Antibody variants against a bacterial DUF1330 domain-containing protein

The target was a bacterial DUF1330 domain-containing protein: MPASQPRSEQIAALAKNPPEGDLYMLNLLKFRDRAVYEDGRETDLTGQQAYMIYGAAVQQIIEGFGGGLLFGGAANALVIGDGDLEWDWVGIMRYPSFEAFINMTQSEEYQKIHVHRDAGLEHQVLINCLDLPQSLSALQAATQ

The starting antibody Fv, with its heavy and light chains each numbered sequentially, was: VH: EVTLKESGPALVKPTQTLTLTCTFSGFSLSTPGTGVGWIRQPPGKALEWLANILASDDKYYNPSLKNRLTISKDTSKNQVVLTMTNMDPVDTATYYCARLRGSSYKVWGQGTMVTVSS VL: DIQMTQSPSSLSASVGDRVTITCLASEDIYAYLAWYQQKPGKAPKLLIYAAVVLKSGVPSRFSGSGSGTDYTLTISSLQPEDFATYYCQQGSSRAKTFGGGTKVEIK

Structure prediction before any mutation:
């Protein structure tokens, strides 16, 4: 895939049993050395610089859907684990519901800036996380 | 509750300009991630998208009608206005405005029937 | 522009039948697809967005599936209130396009 995007089966799985309450979307990002735009435009931007164009714009868009940035920062060091640190950046975005997340990612405003994300990223992992109350309820249900 | 209502003339003569107003409540066009679109439906025929306007004031038009359409908004009045020039009998249709959220029209107005005839 | 080919254009069915309606896009639309129901004299009503997400308040007998260019609306057990015309709509491009519609009639 020329760009990292959710697969339809991944979205369908979440839609079938949507998390109750807030969504906490953990982003693990690896930047390209140089930005590469799908439309072939020439650029002097690094991957990180291209991604930050997207990052600056998307925060306002997310606020329009009731969400926001909880954490963002450079991945500095691998403290536990083997091999090299493979991530450059970590971000956590909060959304008030699954519907808010889906409608944001499908909005015209988001699609307009998505080209900068795709140009800047070598690859990404996006993980939905539950807050502590939801996580504890899920653990209790699993032991019954 | 989100509502939208179309208003404008029910009858227009050929070559005249149609002006339609969408008045809405329950949301604002000042917030990123929302928009209003216009869609028409000739009697007994399929839905045809006309135009969208976003909170950012970005405007998008059906390419086959691009030179005939103008969309604008008045955020303080919660209104969106569509004008369509050089009306023709084939433009006879029900005209809808609808709230765009994400990539789909979540809430629709009741529609207003516009007849173009001599 | 992305063309949407909807099939069939009409069908006859009985209460309790399983009904499927398909939409083919002229290019990948990445699940940016919505389904609408329209009854005579009424505005369209959104059923499904993002190809697979059921709008709140829509009965669970409605479901969407598909990916790429091929998308399907399924009604698992047709009810009397489901006789209507159904439209798909792609939202992948700035120029939104609708399918030609499928009229579901009582047999």
């Amino acid at each position: 895939m020329p760009a990292s995007q959710p697969r339809s089966e991944q979205i369908a799985a979440l839609a079938k049993n949507p998390p109750e309450g807030d969504l906490y979307m953990l982003n693990l990002l690896k930047f390209r050395d140089r930005a590469v735009y799908e439309d072939g435009r020439e650029t002097d931007l690094t991957g990180q610089q291209a991604y930050m164009i997207y990052g600056a714009a998307v925060q306002q868009i997310i606020e329009g859907f009731g969400g926001g940035l909880l954490f963002g920062g450079a991945a500095n060091a691998l403290v536990i684990g083997d091999g090299d640190l493979e991530w450059d950046w970590v971000g956590i975005m909060r959304y008030p519901s699954f519907e808010a997340f889906i409608n944001m990612t499908q909005s015209e405003e988001y699609q307009k800036i998505h080209v900068h994300r795709d140009a800047g990223l070598e690859h990404q992992v996006l993980i939905n996380c539950l807050d502590l109350p939801q996580s504890l309820s899920a653990l209790q249900a699993a032991t019954q | 509750e989100v509502t939208l209502k179309e208003s404008g003339p029910a009858l227009v003569k050929p070559t005249q300009t149609l002006t339609l107003t969408c008045t809405f409540s329950g949301f604002s066009l000042s917030t990123p991630g929302t928009g209003v679109g216009w869609i028409r439906q000739p009697p007994g025929k399929a839905l045809e998208w006309l135009a969208n306007i976003l909170a950012s004031d970005d405007k998008y038009y059906n390419p086959s009608l691009k030179n005939r359409l103008t969309i604008s908004k008045d955020t303080s009045k919660n209104q969106v206005v569509l004008t369509m020039t050089n009306m023709d009998p084939v433009d006879t249709a029900t005209y809808y405005c609808a709230r765009l959220r994400g990539s789909s029209y979540k809430v629709w107005g009741q529609g207003t029937m516009v007849t173009v005839s001599s | 522009d992305i063309q949407m080919t909807q099939s069939p254009s009409s069908l006859s069915a009985s209460v309790g039948d399983r009904v499927t309606i398909t939409c083919l896009a002229s290019e990948d639309i990445y699940a940016y697809l919505a389904w609408y129901q329209q009854k005579p004299g009424k505005a369209p009503k959104l059923l499904i967005y993002a190809a697979v997400v059921l709008k709140s308040g829509v009965p669970s007998r409605f479901s969407g599936s598909g990916s790429g260019t091929d998308y399907t609306l399924t009604i698992s057990s047709l009810q009397p209130e489901d006789f209507a015309t159904y439209y798909c709509q792609q939202g992948s491009s700035r120029a939104k396009t609708f399918g030609g519609g499928t009229k579901v009639e009582i047999k």

Every structure and outcome described here was computed, and none was measured.

The first step was light Tyr32→Phe, in CDR-L1, and the modelled interface improved. The tyrosine had rested against target Gln106 and Gln111. Phenylalanine kept those contacts and also reached target Gln5, while the backbone of light Gly66 gained a hydrogen bond to target Ser8. The two side chains differ only by a hydroxyl, so the ring appeared to be the useful part. This variant became the incumbent, the design on which further edits were made.

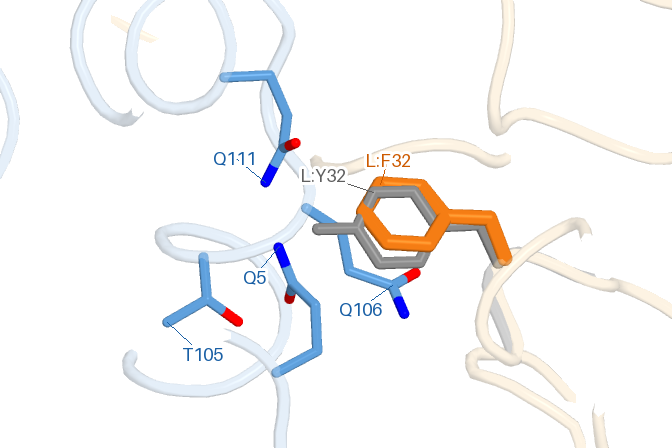
Light Tyr32→Phe, with the old side chain in gray, the new one in orange, and target Gln5, Thr105, Gln106 and Gln111 in blue. Throughout, dashed lines are the polar contacts of just the one model drawn; the text follows the consensus of the predictions, so the two can differ.

The second step paired heavy Pro32→Glu, in CDR-H1, with light Arg94→Tyr, in CDR-L3, and ranked about level with the incumbent. The proline had leaned on target Gly64, whereas glutamate only grazed that area. The tyrosine replaced a salt bridge to target Glu108 with a faint touch. Either the old contacts mattered little or the edits offset each other, and neither was kept.

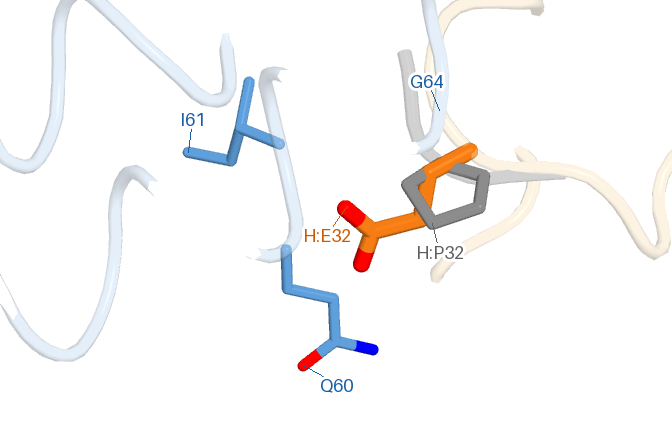
Heavy Pro32→Glu beside target Gln60, Ile61 and Gly64.

Light Tyr30→Trp, in CDR-L1, left predicted affinity essentially unchanged. The contact moved from target Pro2 to Gln5 and Arg7, all near the target's N-terminus. The larger ring seemed to exchange one peripheral contact for others of similar worth, and the tyrosine stayed.

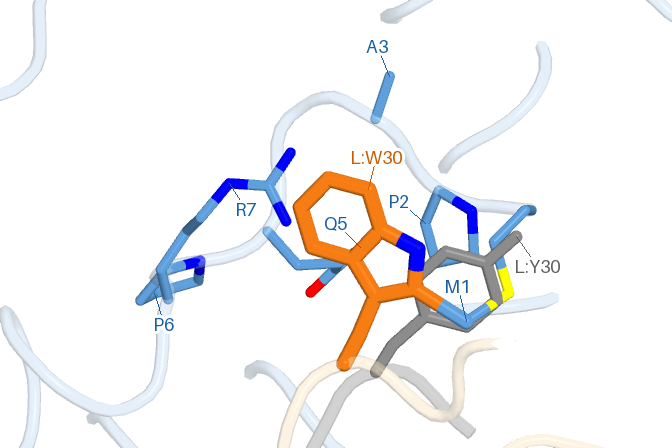
Light Tyr30→Trp near target Pro2, Gln5 and Arg7.

Next, heavy Lys106→Thr in CDR-H3 came together with light Val53→Ile in CDR-L2, and the pair scored below the incumbent. The short threonine lost the lysine's hydrogen bond to target Asn103. Isoleucine kept the valine's contact with target Phe98 and added Ile11 and Ile102, while elsewhere light Arg94 lost its salt bridge to target Glu108. Broader hydrophobic contact was thus no guarantee of a gain, though the cost could not be assigned to either edit alone. Both were dropped.

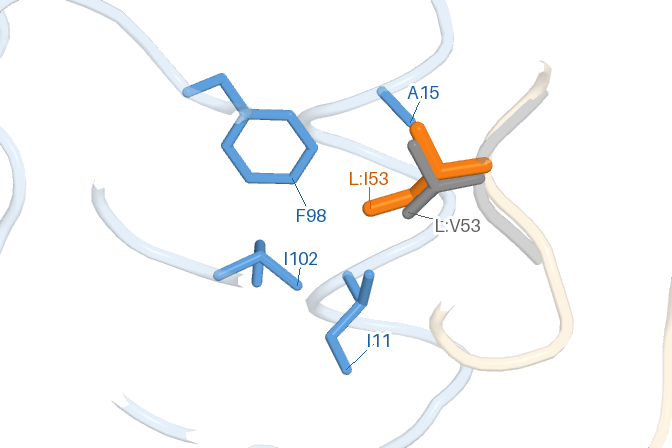
Light Val53→Ile among target Ile11, Ala15, Phe98 and Ile102.

With light Val52→Thr, also in CDR-L2, predicted affinity decreased. Valine had lain against Ile11 and Ala12 on a target helix, and threonine held on to Ala12 alone. These side chains are almost the same shape, but threonine has a hydroxyl in place of a methyl group, which probably suited this nonpolar patch poorly. The valine was retained.

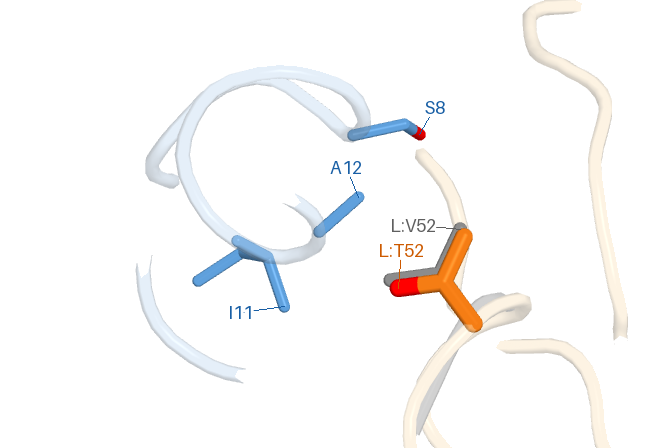
Light Val52→Thr facing target Ser8, Ile11 and Ala12.

The sixth step, light Phe32→Val, ranked worse. Where the ring had spanned target Gln5, Gln106 and Gln111, valine met only Gln106. Heavy Ser103 switched its hydrogen bond to the backbone of that glutamine, and the salt bridge from light Arg94 to target Glu108 disappeared. A small branched side chain apparently could not cover the surface that a flat ring had covered.

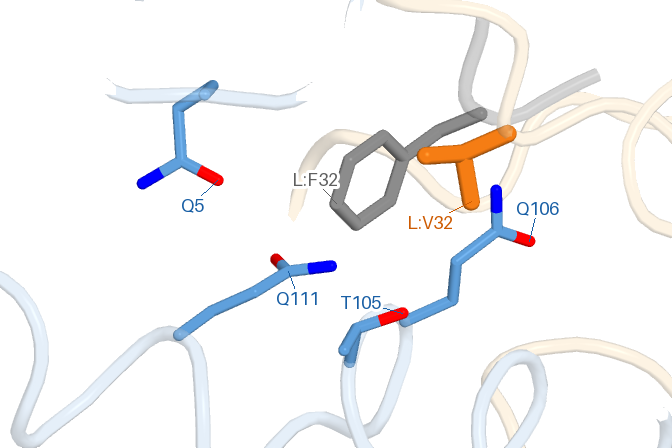
Light Phe32→Val with target Gln5, Thr105, Gln106 and Gln111.

At the same position, light Phe32→Trp scored far below the incumbent. Tryptophan still met target Gln106 and Gln111, but it lost Gln5, and the backbone of neighbouring light Ala31 no longer hydrogen-bonded to Gln106. The bulkier ring may have nudged the loop out of place. Phenylalanine remained, having outranked both smaller and larger residues.

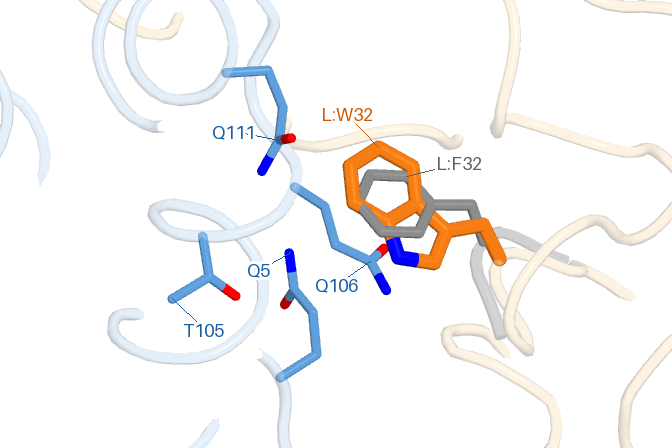
Light Phe32→Trp against target Gln5, Thr105, Gln106 and Gln111.

Heavy Leu54→Arg, in CDR-H2, made no appreciable difference to the ranking. Leucine had simply touched target Glu108, whereas arginine formed salt bridges with Glu108 and Glu109. However, the backbone of heavy Gly33 lost its hydrogen bond to Glu109, and heavy Asp58 ended up near the like charge of Glu108. The new attractions were plausibly cancelled by these costs, and the edit was set aside.

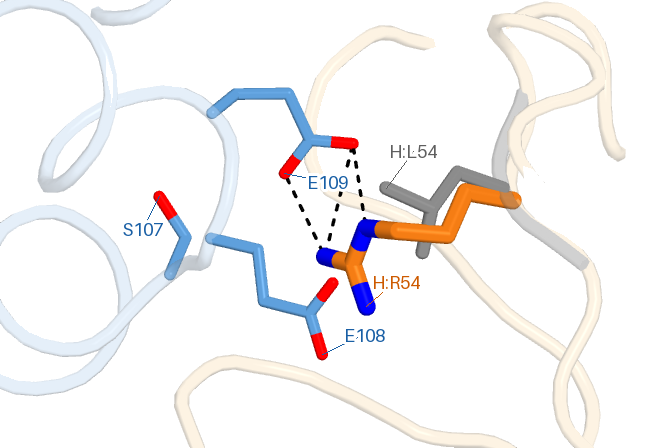
Heavy Leu54→Arg alongside target Ser107, Glu108 and Glu109.

After light Ala50→Val, in CDR-L2, the modelled interface deteriorated sharply. Alanine had only brushed target Ile102 and Gln106. Valine pressed against them and against Ile11, but the backbone hydrogen bond from light Ala31 to target Gln106 was lost, as it had been with tryptophan at light position 32. The added bulk may have held the partners apart at an important spot, so a lightly touching residue need not have room to grow. Alanine stayed.

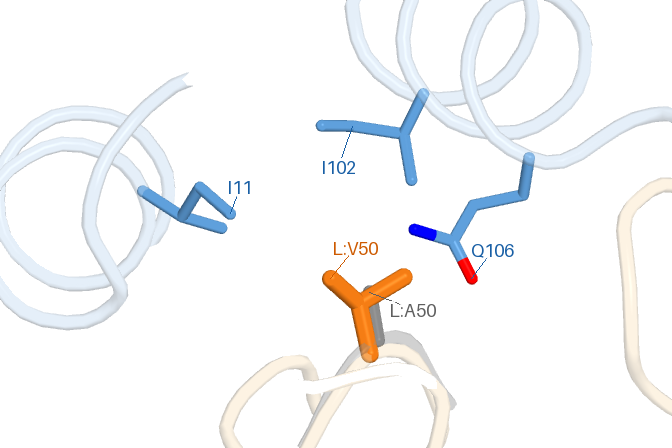
Light Ala50→Val next to target Ile11, Ile102 and Gln106.

The tenth step was light Ser92→Arg, in CDR-L3, and predicted affinity increased. Serine had made no consistent contact with the target, while arginine hydrogen-bonded to target Gln111. Light Tyr30 also settled against target Gln5, although light Arg94 gave up its salt bridge to Glu108. The likely benefit was reach, with a long hydrogen-bond donor finding an amide too distant for serine. This variant became the incumbent.

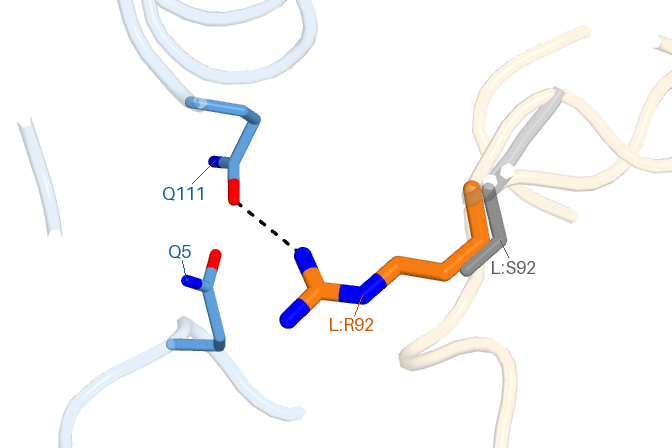
Light Ser92→Arg with target Gln5 and Gln111.

Heavy Lys106→Leu then scored about the same as the incumbent. Like threonine before it, leucine lost the hydrogen bond to target Asn103 and found no lasting partner. Around it, heavy Arg101 traded its bond to the backbone of target Gly64 for a salt bridge with Glu99, light Tyr49 met target Asn103, and light Val53 met target Ala15. These adjustments may have made up the loss. The lysine was kept, though its bond did not look essential.

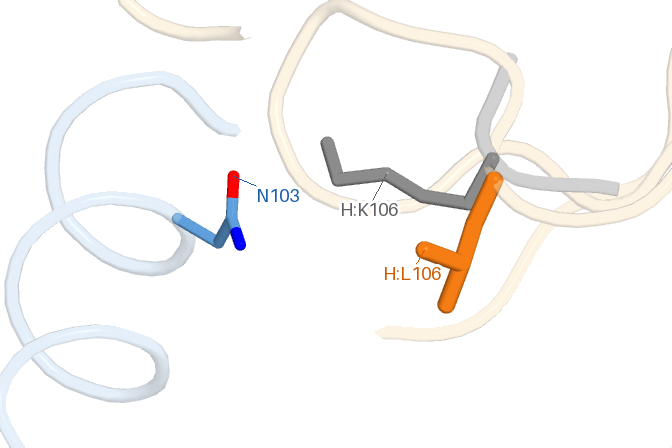
Heavy Lys106→Leu near target Asn103.

Heavy Gly102→Leu, in CDR-H3, ranked far worse. The glycine had skimmed target Asn103, Gln106, Ser107 and Glu108. The leucine variant could not be placed reliably on the target, so there were no new contacts to interpret. A reasonable inference was that the loop passed too close to the target to admit a large side chain, and the incumbent stood.

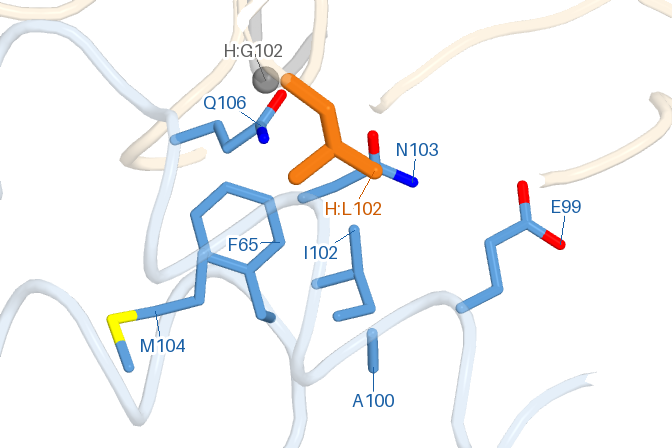
Heavy Gly102→Leu, laid onto the earlier design's pose, with target Phe65, Ile102, Asn103 and Gln106.

The thirteenth step combined heavy Thr34→Asn, in CDR-H1, with light Arg94→Ser, and scored above the incumbent. At heavy position 34, old and new residues alike made only glancing contact with target Glu109. Light Arg94 had by now been hardly touching target Glu108, and serine formed a hydrogen bond to it, while heavy Tyr60 came to rest against the same glutamate. A compact hydroxyl may have fitted there better than a long, loosely engaged arginine, but neither edit was tested alone. Both passed into the new incumbent.

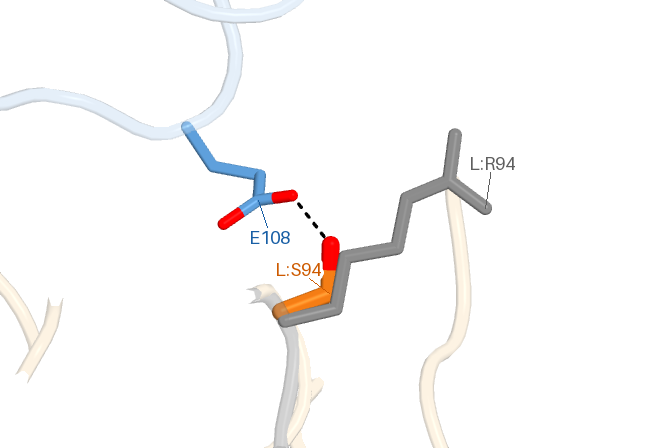
Light Arg94→Ser beside target Glu108.

With heavy Gly102→Tyr, predicted affinity decreased steeply. Glycine had sat just within reach of target Phe65, Asn103 and the stretch from Gln106 to Glu108, and the tyrosine variant yielded no trustworthy arrangement of the complex. An aromatic side chain seemed no easier to accommodate than an aliphatic one, so glycine remained.

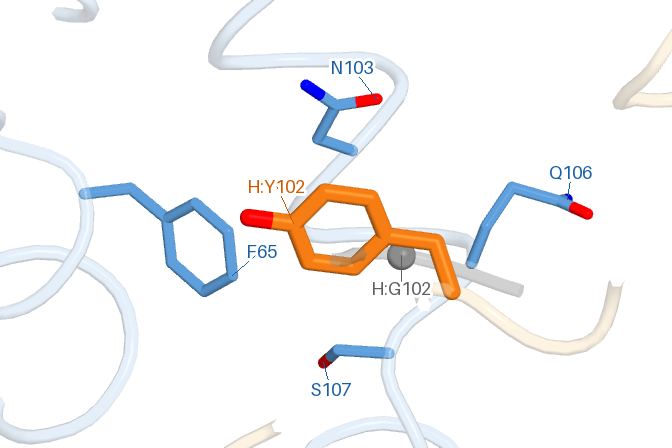
Heavy Gly102→Tyr with target Phe65, Asn103, Gln106 and Ser107.

The ranking held roughly steady after heavy Pro32→Ile. Proline had contacted target Gln60 and Gly64, and isoleucine contacted Gln60, Ile61 and Glu109. Heavy Tyr60 gained a hydrogen bond to target Lys112 and heavy Arg101 met target Asn103, but heavy Leu54 lost touch with Glu109. Together with the earlier glutamate variant, this suggested a tolerant position where contacts could be reshuffled to little effect. Proline was kept.

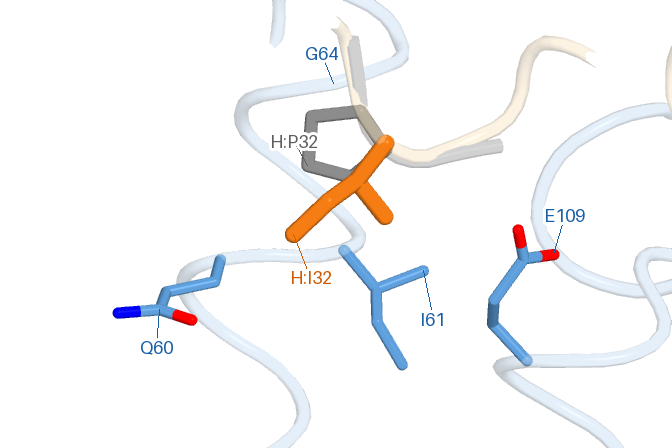
Heavy Pro32→Ile among target Gln60, Ile61, Gly64 and Glu109.

Heavy Arg101→Glu reversed a charge in CDR-H3 and ranked on a par with the incumbent. Arginine had hydrogen-bonded to the backbone of target Gly64 and lain against Phe65. Glutamate instead met target Asn103 and hydrogen-bonded to it, despite the nearby negative charge of target Glu99. Light Val53 also picked up target Ala15, while heavy Leu54 lost Glu109. One polar partner apparently substituted for another, and the arginine stayed.

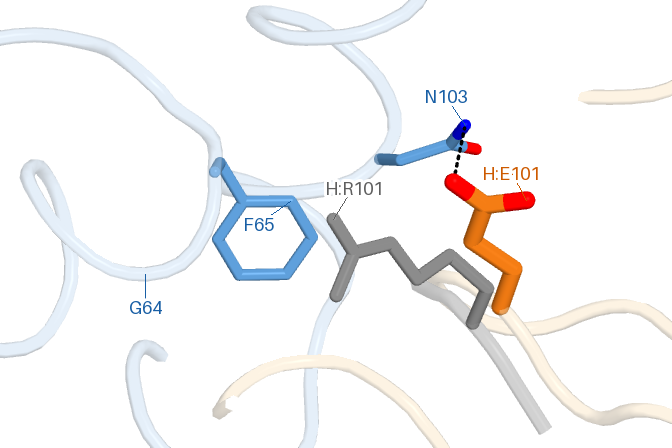
Heavy Arg101→Glu facing target Gly64, Phe65 and Asn103.

Heavy Gly102→His followed, and the modelled interface deteriorated greatly. Histidine turned the glycine's faint contacts with target Phe65, Asn103, Gln106 and Ser107 into firm ones and hydrogen-bonded to Asn103, but the antibody shifted on the target. Heavy Ser103 gained hydrogen bonds to target Gln106 and Gln111. Meanwhile heavy Thr31 left target Gly64, and heavy Gly33 and Leu54 lost their hold on target Glu109. Making room for the ring seemed to cost more elsewhere than it earned locally, and the edit was not kept.

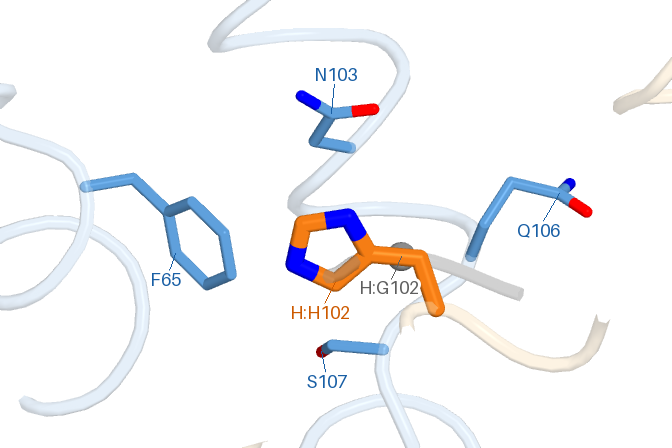
Heavy Gly102→His against target Phe65, Asn103, Gln106 and Ser107.

The best design overall was therefore the incumbent from the thirteenth step, carrying light Tyr32→Phe, light Ser92→Arg, light Arg94→Ser and heavy Thr34→Asn. It ranked far better than the start, and its interface was predicted with confidence. Its sequence was: VH: EVTLKESGPALVKPTQTLTLTCTFSGFSLSTPGNGVGWIRQPPGKALEWLANILASDDKYYNPSLKNRLTISKDTSKNQVVLTMTNMDPVDTATYYCARLRGSSYKVWGQGTMVTVSS VL: DIQMTQSPSSLSASVGDRVTITCLASEDIYAFLAWYQQKPGKAPKLLIYAAVVLKSGVPSRFSGSGSGTDYTLTISSLQPEDFATYYCQQGRSSAKTFGGGTKVEIK

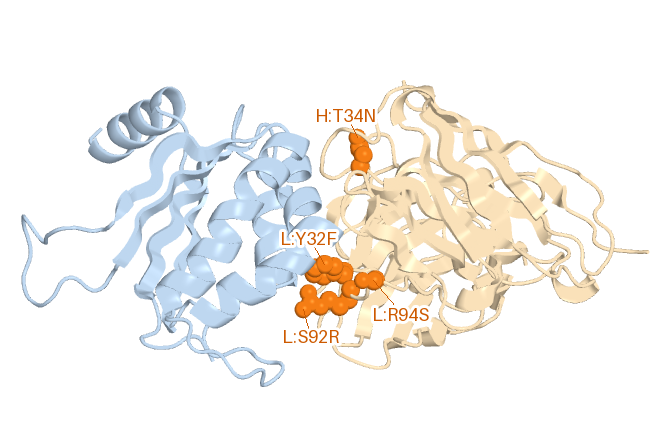
The whole final complex, with the target in pale blue, the binder in pale orange, and the side chains that differ from the start as orange spheres.

What, then, did this target want from a binder? Around target Gln106 and Gln111, the predictions favored a plain phenyl ring at light position 32 and a long hydrogen-bond donor, arginine, at light position 92, with heavy Ser103 and the backbone of light Ala31 bonded to Gln106. At target Glu108 they favored the positive charge of light Lys96 beside a small polar residue at light position 94, although that serine was only assessed together with heavy Asn34. Nearby, the best model retained a backbone hydrogen bond from heavy Gly33 to target Glu109 and a salt bridge from heavy Asp58 to target Lys112. The nonpolar surface of target Ile11, Ala12, Phe98 and Ile102 was matched by light Tyr49, Val52 and Val53.

The predictions most strongly disfavored added bulk in apparently tight places: leucine, tyrosine or histidine for heavy Gly102, valine for light Ala50, and tryptophan for light Phe32. They also disfavored shrinking that ring to valine or making light Val52 polar. Heavy positions 32, 54 and 101 and light position 30 accepted the alternatives tried without benefit. On the whole, the predictions favored extra contacts only where the existing pose and backbone hydrogen bonds survived.